# Designing a minibinder for the Sporosarcina sporulation lipoprotein YhcN/YlaJ

Target: MNKNSSITVYFYKKEEKSIRNVALFFIIILTLLGCNRLENGVHIYNNSTATSEQAEEIFSRDDRLVSSNAIFNDNKIISGVTVKTFSRFRKEKIEKDLKKKLKEAYPEFEIVVSADNKIVHMTSKLIQDKDDKNLGKELKAIVSLLKEET

Starting binder: NPPDVGYDENGNEVSVKPLIENYGDYVYYYYLVIPGGMIVLIELRLPRDDYEKQRRAERIYRDFKRRFMAAKSLEERERLLAEFIRQLAEVAQ

The predicted pose of the binder on its target:
Amino acid sequence: MNKNSSITVYFYKKEEKSIRNVALFFIIILTLLGCNRLENGVHIYNNSTATSEQAEEIFSRDDRLVSSNAIFNDNKIISGVTVKTFSRFRKEKIEKDLKKKLKEAYPEFEIVVSADNKIVHMTSKLIQDKDDKNLGKELKAIVSLLKEET
Amino acid sequence: NPPDVGYDENGNEVSVKPLIENYGDYVYYYYLVIPGGMIVLIELRLPRDDYEKQRRAERIYRDFKRRFMAAKSLEERERLLAEFIRQLAEVAQ
Repeated sequence: MNKNSSITVYFYKKEEKSIRNVALFFIIILTLLGCNRLENGVHIYNNSTATSEQAEEIFSRDDRLVSSNAIFNDNKIISGVTVKTFSRFRKEKIEKDLKKKLKEAYPEFEIVVSADNKIVHMTSKLIQDKDDKNLGKELKAIVSLLKEET
Repeated sequence: NPPDVGYDENGNEVSVKPLIENYGDYVYYYYLVIPGGMIVLIELRLPRDDYEKQRRAERIYRDFKRRFMAAKSLEERERLLAEFIRQLAEVAQ
């Protein structure tokens, strides 16, 4: 499938009706995009003996996040999160904050949290595919990518 | 952390607010930009697996927001906005 980029720009004069119309347009776009549950919110694939309820609460209550992916496998949690900021410094702070909260809830787990778009995309695919046979192999690949970036 | 909303000397709103959404094979970047006197809505759609384009777009936005919110005149904000749009269009090529 050919995946093409696009840009669309709308210009509106500043009048009371124009501001209201743009706000309505923005709301309509958010409503249409919000119908895709797989891409928004908290998505956890739990292939472990622990309950993931605490992680669901941690992610869902953090208003800095657009979406969260987490995979529990044995004693590991690997998470990719989409955040509202594009600042690299603030992304790193959010990663550290989430890792700390998860470690407090799951002290026996090895925990990795990343806001890198590639990791978010890879974790989304793993959750969609739910392929238990390759899960360990794929998680090892993600960890290797994170080590190369440090 | 600079605020997303400010005001010019005449009380007109000056703001920039992004929204990022993942949907299907794409990532959507929405920018609501108010330079004072008009409203500009930008939608940038990039392939979800094109991480280089995504990094470029995010870098372009960071630089734009810093300069836009620091600008002292409407003319400068409009110039910065035109540059931002042109840079995003280059990413989308």

Every structure here, and every gain, loss or tie, is computed rather than measured.

## Design 1

Predict the consequence of the binder mutations Y23→E and I39→V for target engagement.

Probably weaker engagement, so both are dropped. On strand 2, Y23 rests against target L33 and N36, whereas glutamate only grazes target R37. On strand 4, valine keeps the backbone hydrogen bond to target Y12 but loses isoleucine's contacts with target I19 and V22. Reduced nonpolar contact at either position could be responsible.

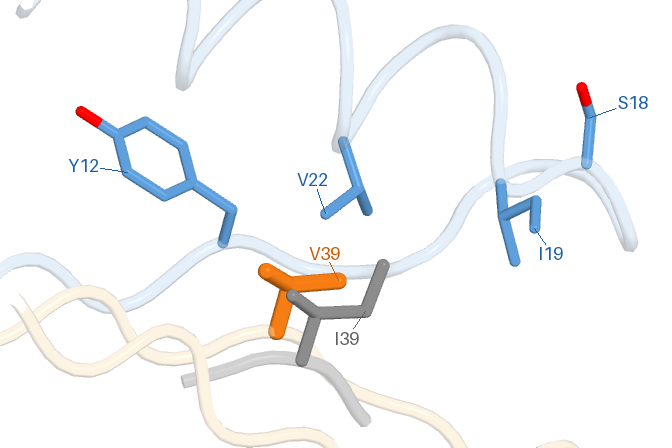
I39→V beside target Y12, I19 and V22, with the old side chain gray, the new one orange and target residues blue. Throughout, dashed lines are the polar contacts of just the one model drawn; the text goes by what most predictions agree on, which may be fewer bonds.

## Design 2

Are E21→Q and I39→W expected to increase the binder's affinity?

Yes, an increase is expected, and this design becomes the parent. Position 21, on strand 2, trades target L33 for L38. Tryptophan keeps the backbone bond and lies against target Y12, K14 and V22, where its broad ring may cover more surface. Binder D4 also gains a salt bridge to target R90, and binder Y31 reaches target F86. Neither mutation can be credited alone.

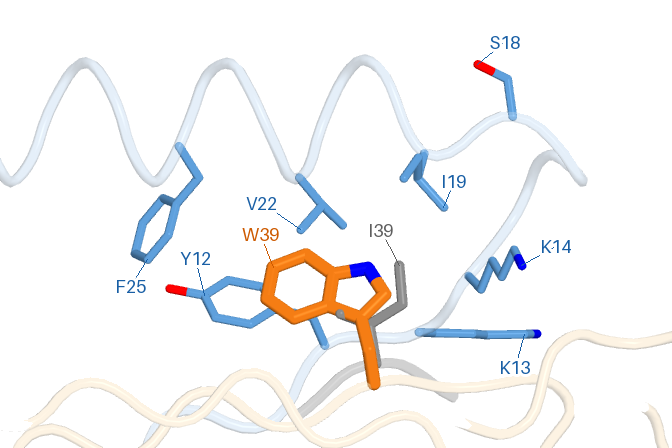
I39→W with target Y12, K14 and V22.

## Design 3

Suppose Y31→E and M38→A were introduced. What would happen to binding?

It would probably weaken sharply, and the parent stays. The variant has no reliably modelled complex. In the parent, Y31 on strand 3 meets target F86, while M38 on strand 4 only brushes target Y12 and K14. Replacing an aromatic partner of F86 with a charge is a plausible cause.

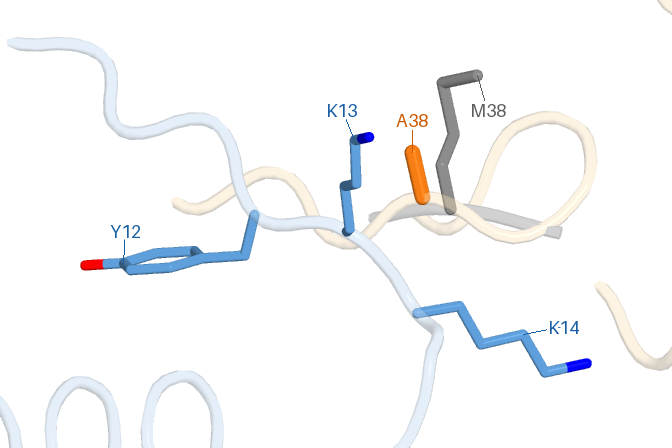
M38→A near target Y12, K13 and K14.

## Design 4

Is the Y23→H, Y51→D variant better than, worse than or the same as the parent?

Much worse, by prediction, with no dependable placement on the target; both are discarded. Y23 contacts target L33, R37 and L38 and hydrogen-bonds to the L33 backbone. Y51, on helix 1, lies against target K118 and H121, hydrogen-bonding to the latter. Smaller, more polar replacements may cover these patches poorly.

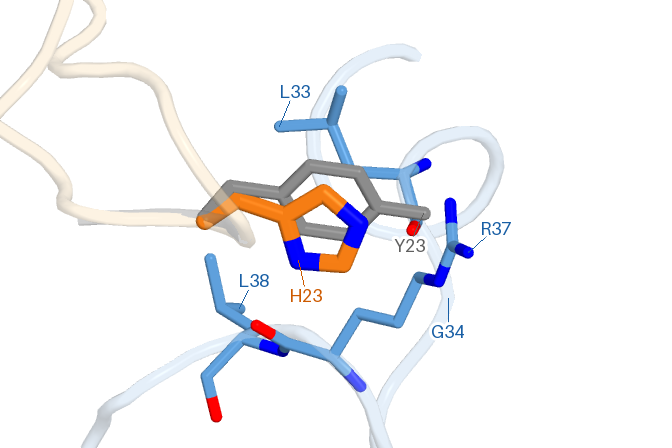
Y23→H near target L33, R37 and L38, with the variant laid onto the parent's pose.

## Design 5

Is binding impaired by D4→Y and D49→W?

Yes, it is predicted to be severely impaired, so neither is kept. The parent's loop aspartates form salt bridges, D4 with target R90 and D49 with target K3. Aromatic rings cannot supply that negative charge, which may explain why no convincing complex emerges.

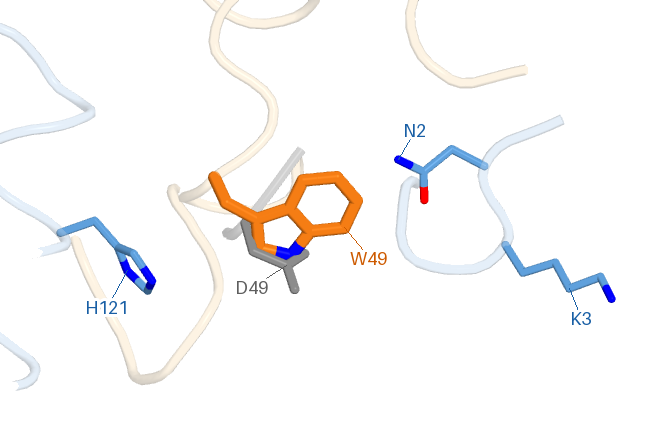
D49→W near target N2, K3 and H121.

## Design 6

Categorise Q21→L with Y26→S: affinity-enhancing, affinity-reducing or affinity-neutral.

Predicted to be about neutral, so the parent stands. Leucine contacts target L38 as glutamine does. On strand 3, Y26 only skims target K3 and N4, and serine still skims N4. Neither parent side chain appears essential.

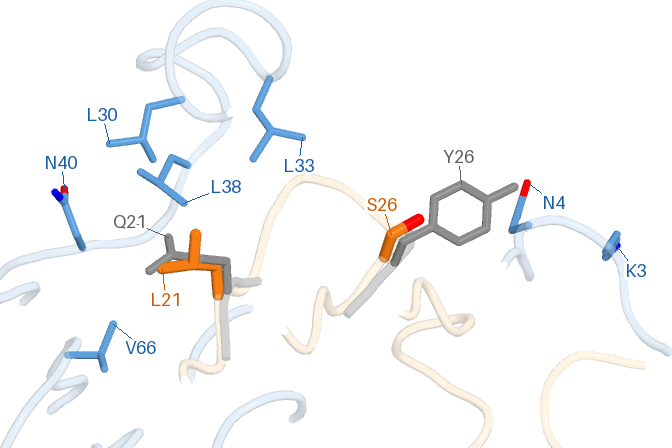
Q21→L and Y26→S with target K3, N4 and L38.

## Design 7

Predict how Y30→V and L88→P affect target engagement.

Probably far weaker engagement, and both are dropped. The variant's binding mode is uncertain. In the parent, Y30 on strand 3 touches target I29, and L88 on helix 2 touches target I7. Valine has less reach, and proline, lacking a backbone NH, may disrupt the helix.

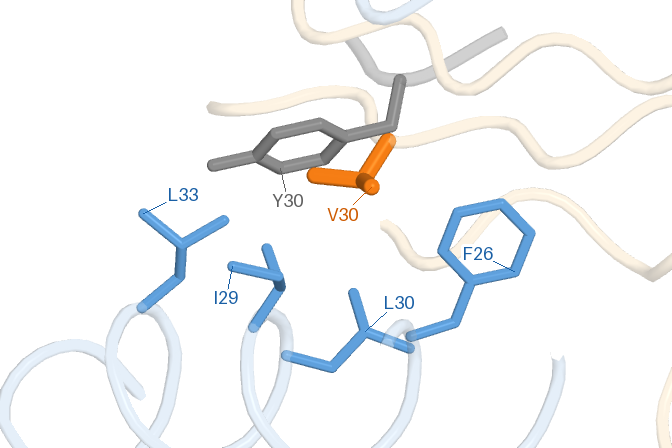
Y30→V near target F26, I29 and L33.

## Design 8

Are K17→L and W39→F expected to raise affinity?

No; little change is expected, and the parent is retained. On strand 2, K17 has no lasting target contact, while leucine reaches target L24. Phenylalanine preserves the backbone bond and side-chain contact with target Y12, exchanging target K14 and V22 for I19 and A23. Either aromatic seems acceptable at position 39.

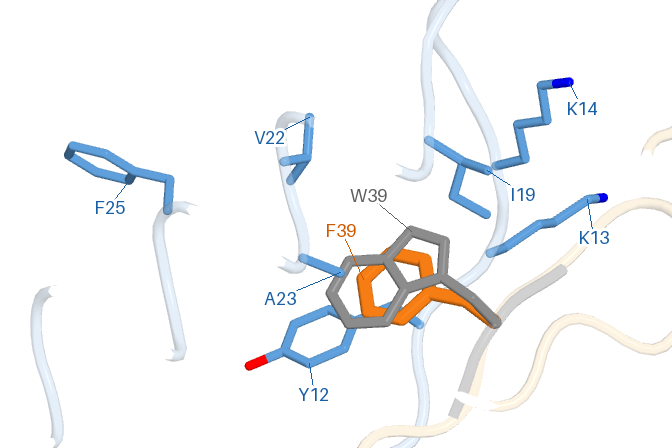
W39→F among target Y12, K14, I19, V22 and A23.

## Design 9

Suppose L32→E and W39→V were introduced. How would binding respond?

It would probably weaken greatly, so neither is adopted. Position 32, on strand 3, stays marginal, grazing target N21 instead of V22. Valine retains only the backbone bond to target Y12, as in design 1, suggesting it is too small here. The new glutamate might also unsettle the binder's fold.

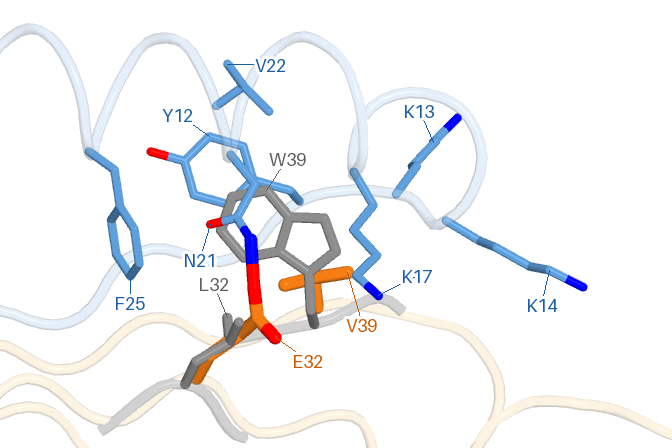
W39→V and L32→E near target Y12, K14, N21 and V22.

## Design 10

Is the Y61→L, R62→S variant better, worse or the same for binding?

Worse, as modelled, and the parent stays. Both positions lie on helix 1. Leucine maintains tyrosine's contact with target F86, but serine loses arginine's close contact with F86 and hydrogen bond to its backbone. Those losses may outweigh any relief from removing a positive charge beside target R88.

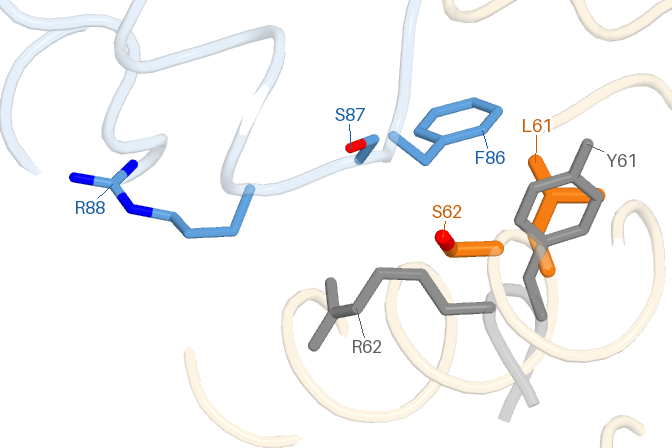
R62→S and Y61→L beside target F86, S87 and R88.

## Design 11

Is binding impaired by L32→V and L46→I?

Yes, heavily, according to the prediction, which yields no trustworthy complex; both are dropped. L32 only grazes target V22, and L46 on strand 4 only grazes target S5. These contacts do not explain the result, though the leucines may support the binder's own structure.

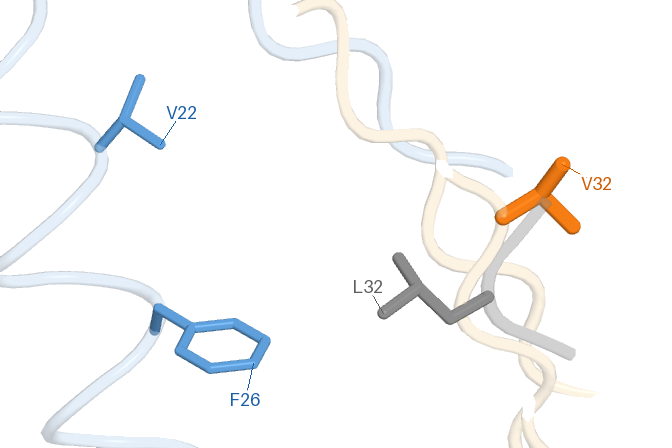
L32→V near target V22 and F26.

## Design 12

Categorise E58→D with A89→S as enhancing, reducing or neutral for affinity.

Strongly affinity-reducing in the computation, so neither is kept. E58, on helix 1, lies against target F86, salt-bridges target K91 and hydrogen-bonds to target N117. Aspartate merely brushes F86, and binder R62 loses its F86 contacts too. Position 89, on helix 2, grazes target I7 either way. Aspartate is probably too short, despite its matching charge.

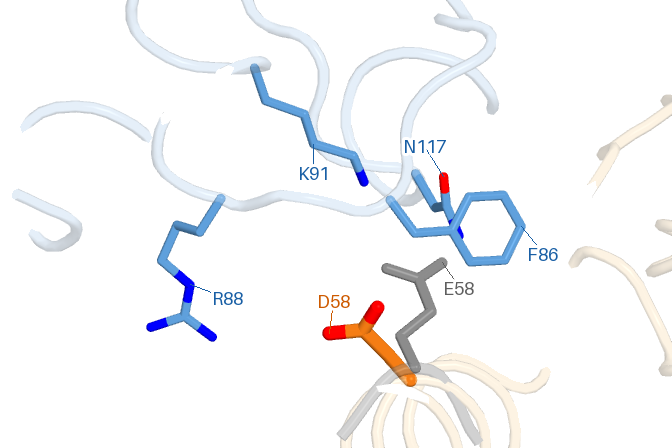
E58→D with target F86, K91 and N117.

## Design 13

Predict the effect of E43→R and R45→H on target engagement.

Probably much weaker engagement, leaving the parent in place. These strand 4 positions keep their backbone bonds to target T8 and S6, respectively, but histidine loses arginine's hydrogen bond to the target N4 backbone. The charge reversal at 43 may also matter; preserved strand pairing appears insufficient.

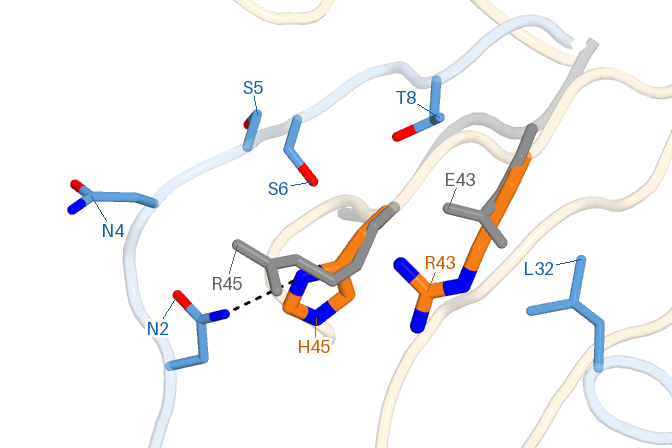
R45→H and E43→R beside target N4, S6 and T8.

## Design 14

Are N10→Q and Y26→Q expected to increase affinity?

No; a large decrease is expected, and both are discarded. Loop position 10 has no persistent target contact before or after, and position 26 still only skims target N4. Elsewhere, the binder's D4 parts from target R90 and its I20 from target T82, but the local contacts do not explain why.

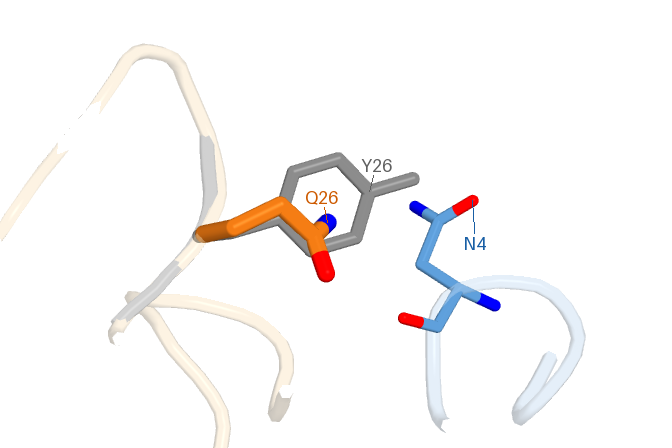
Y26→Q near target N4, with the parent laid onto the new pose.

## Design 15

Suppose Y23→I and L41→Y were introduced. What would happen to binding?

It would likely improve, and both are carried forward. Isoleucine keeps contact with target R37 and L38 while giving up L33. On strand 4, Y41 retains leucine's backbone bond and contact with target Y10, and meets target F25 instead of F26. An aromatic ring may suit these aromatic neighbours, although the mutations are not tested separately.

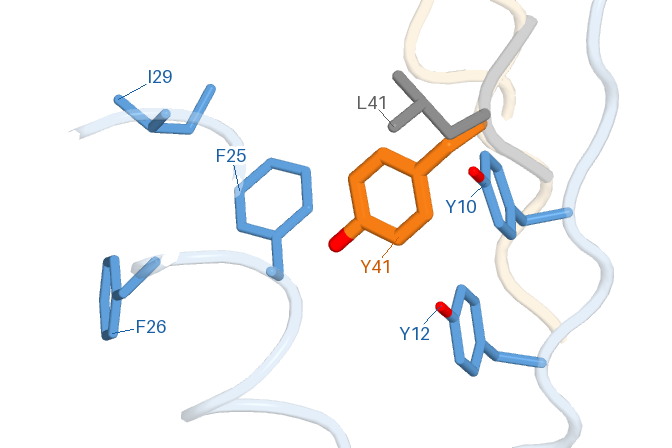
L41→Y among target Y10, F25 and F26.

## What the target wants

Design 15 is the best overall. With E21→Q, Y23→I, I39→W and L41→Y, it is predicted to bind far better than the starting binder, in a confidently modelled complex.

Final binder: NPPDVGYDENGNEVSVKPLIQNIGDYVYYYYLVIPGGMWVYIELRLPRDDYEKQRRAERIYRDFKRRFMAAKSLEERERLLAEFIRQLAEVAQ

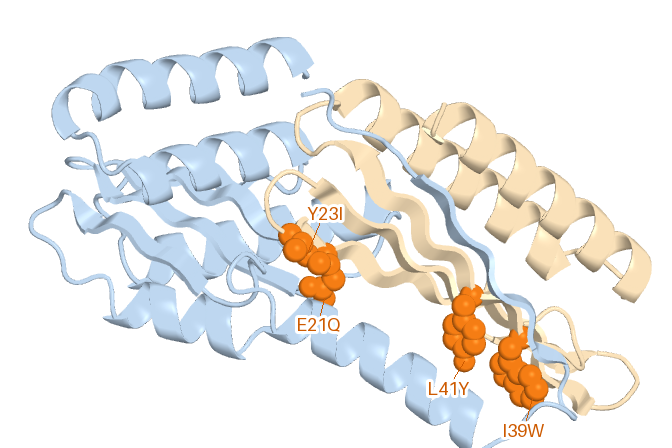
The final complex, with the target pale blue, the binder pale orange and side chains that differ from the start as orange spheres.

The predictions favor a binder strand that pairs with the target backbone at S6, T8, Y10 and Y12. Along it, they favor tryptophan or phenylalanine at binder position 39 and, less certainly, tyrosine at 41. Target F86 is a second anchor, surrounded by binder P18, I20, Y29, Y31, E58, Y61 and R62.

Polar contacts appear to need both suitable chemistry and reach: glutamate at binder 58 for target K91 and N117, arginines at binder 45 and 62 for the target backbone, and aspartates at binder 4 and 49 for target R90 and K3. Binder Y51 covers target K118 and H121. Binder 23 accepts tyrosine or isoleucine, and 21 glutamine or leucine.

Since the mutations come in pairs, individual warnings are tentative. The predictions argue against valine at binder 39, acids replacing the binder's contacting tyrosines, shortening E58 or R62, and proline in helix 2. Even lightly contacting residues such as binder L32 may not be free to change.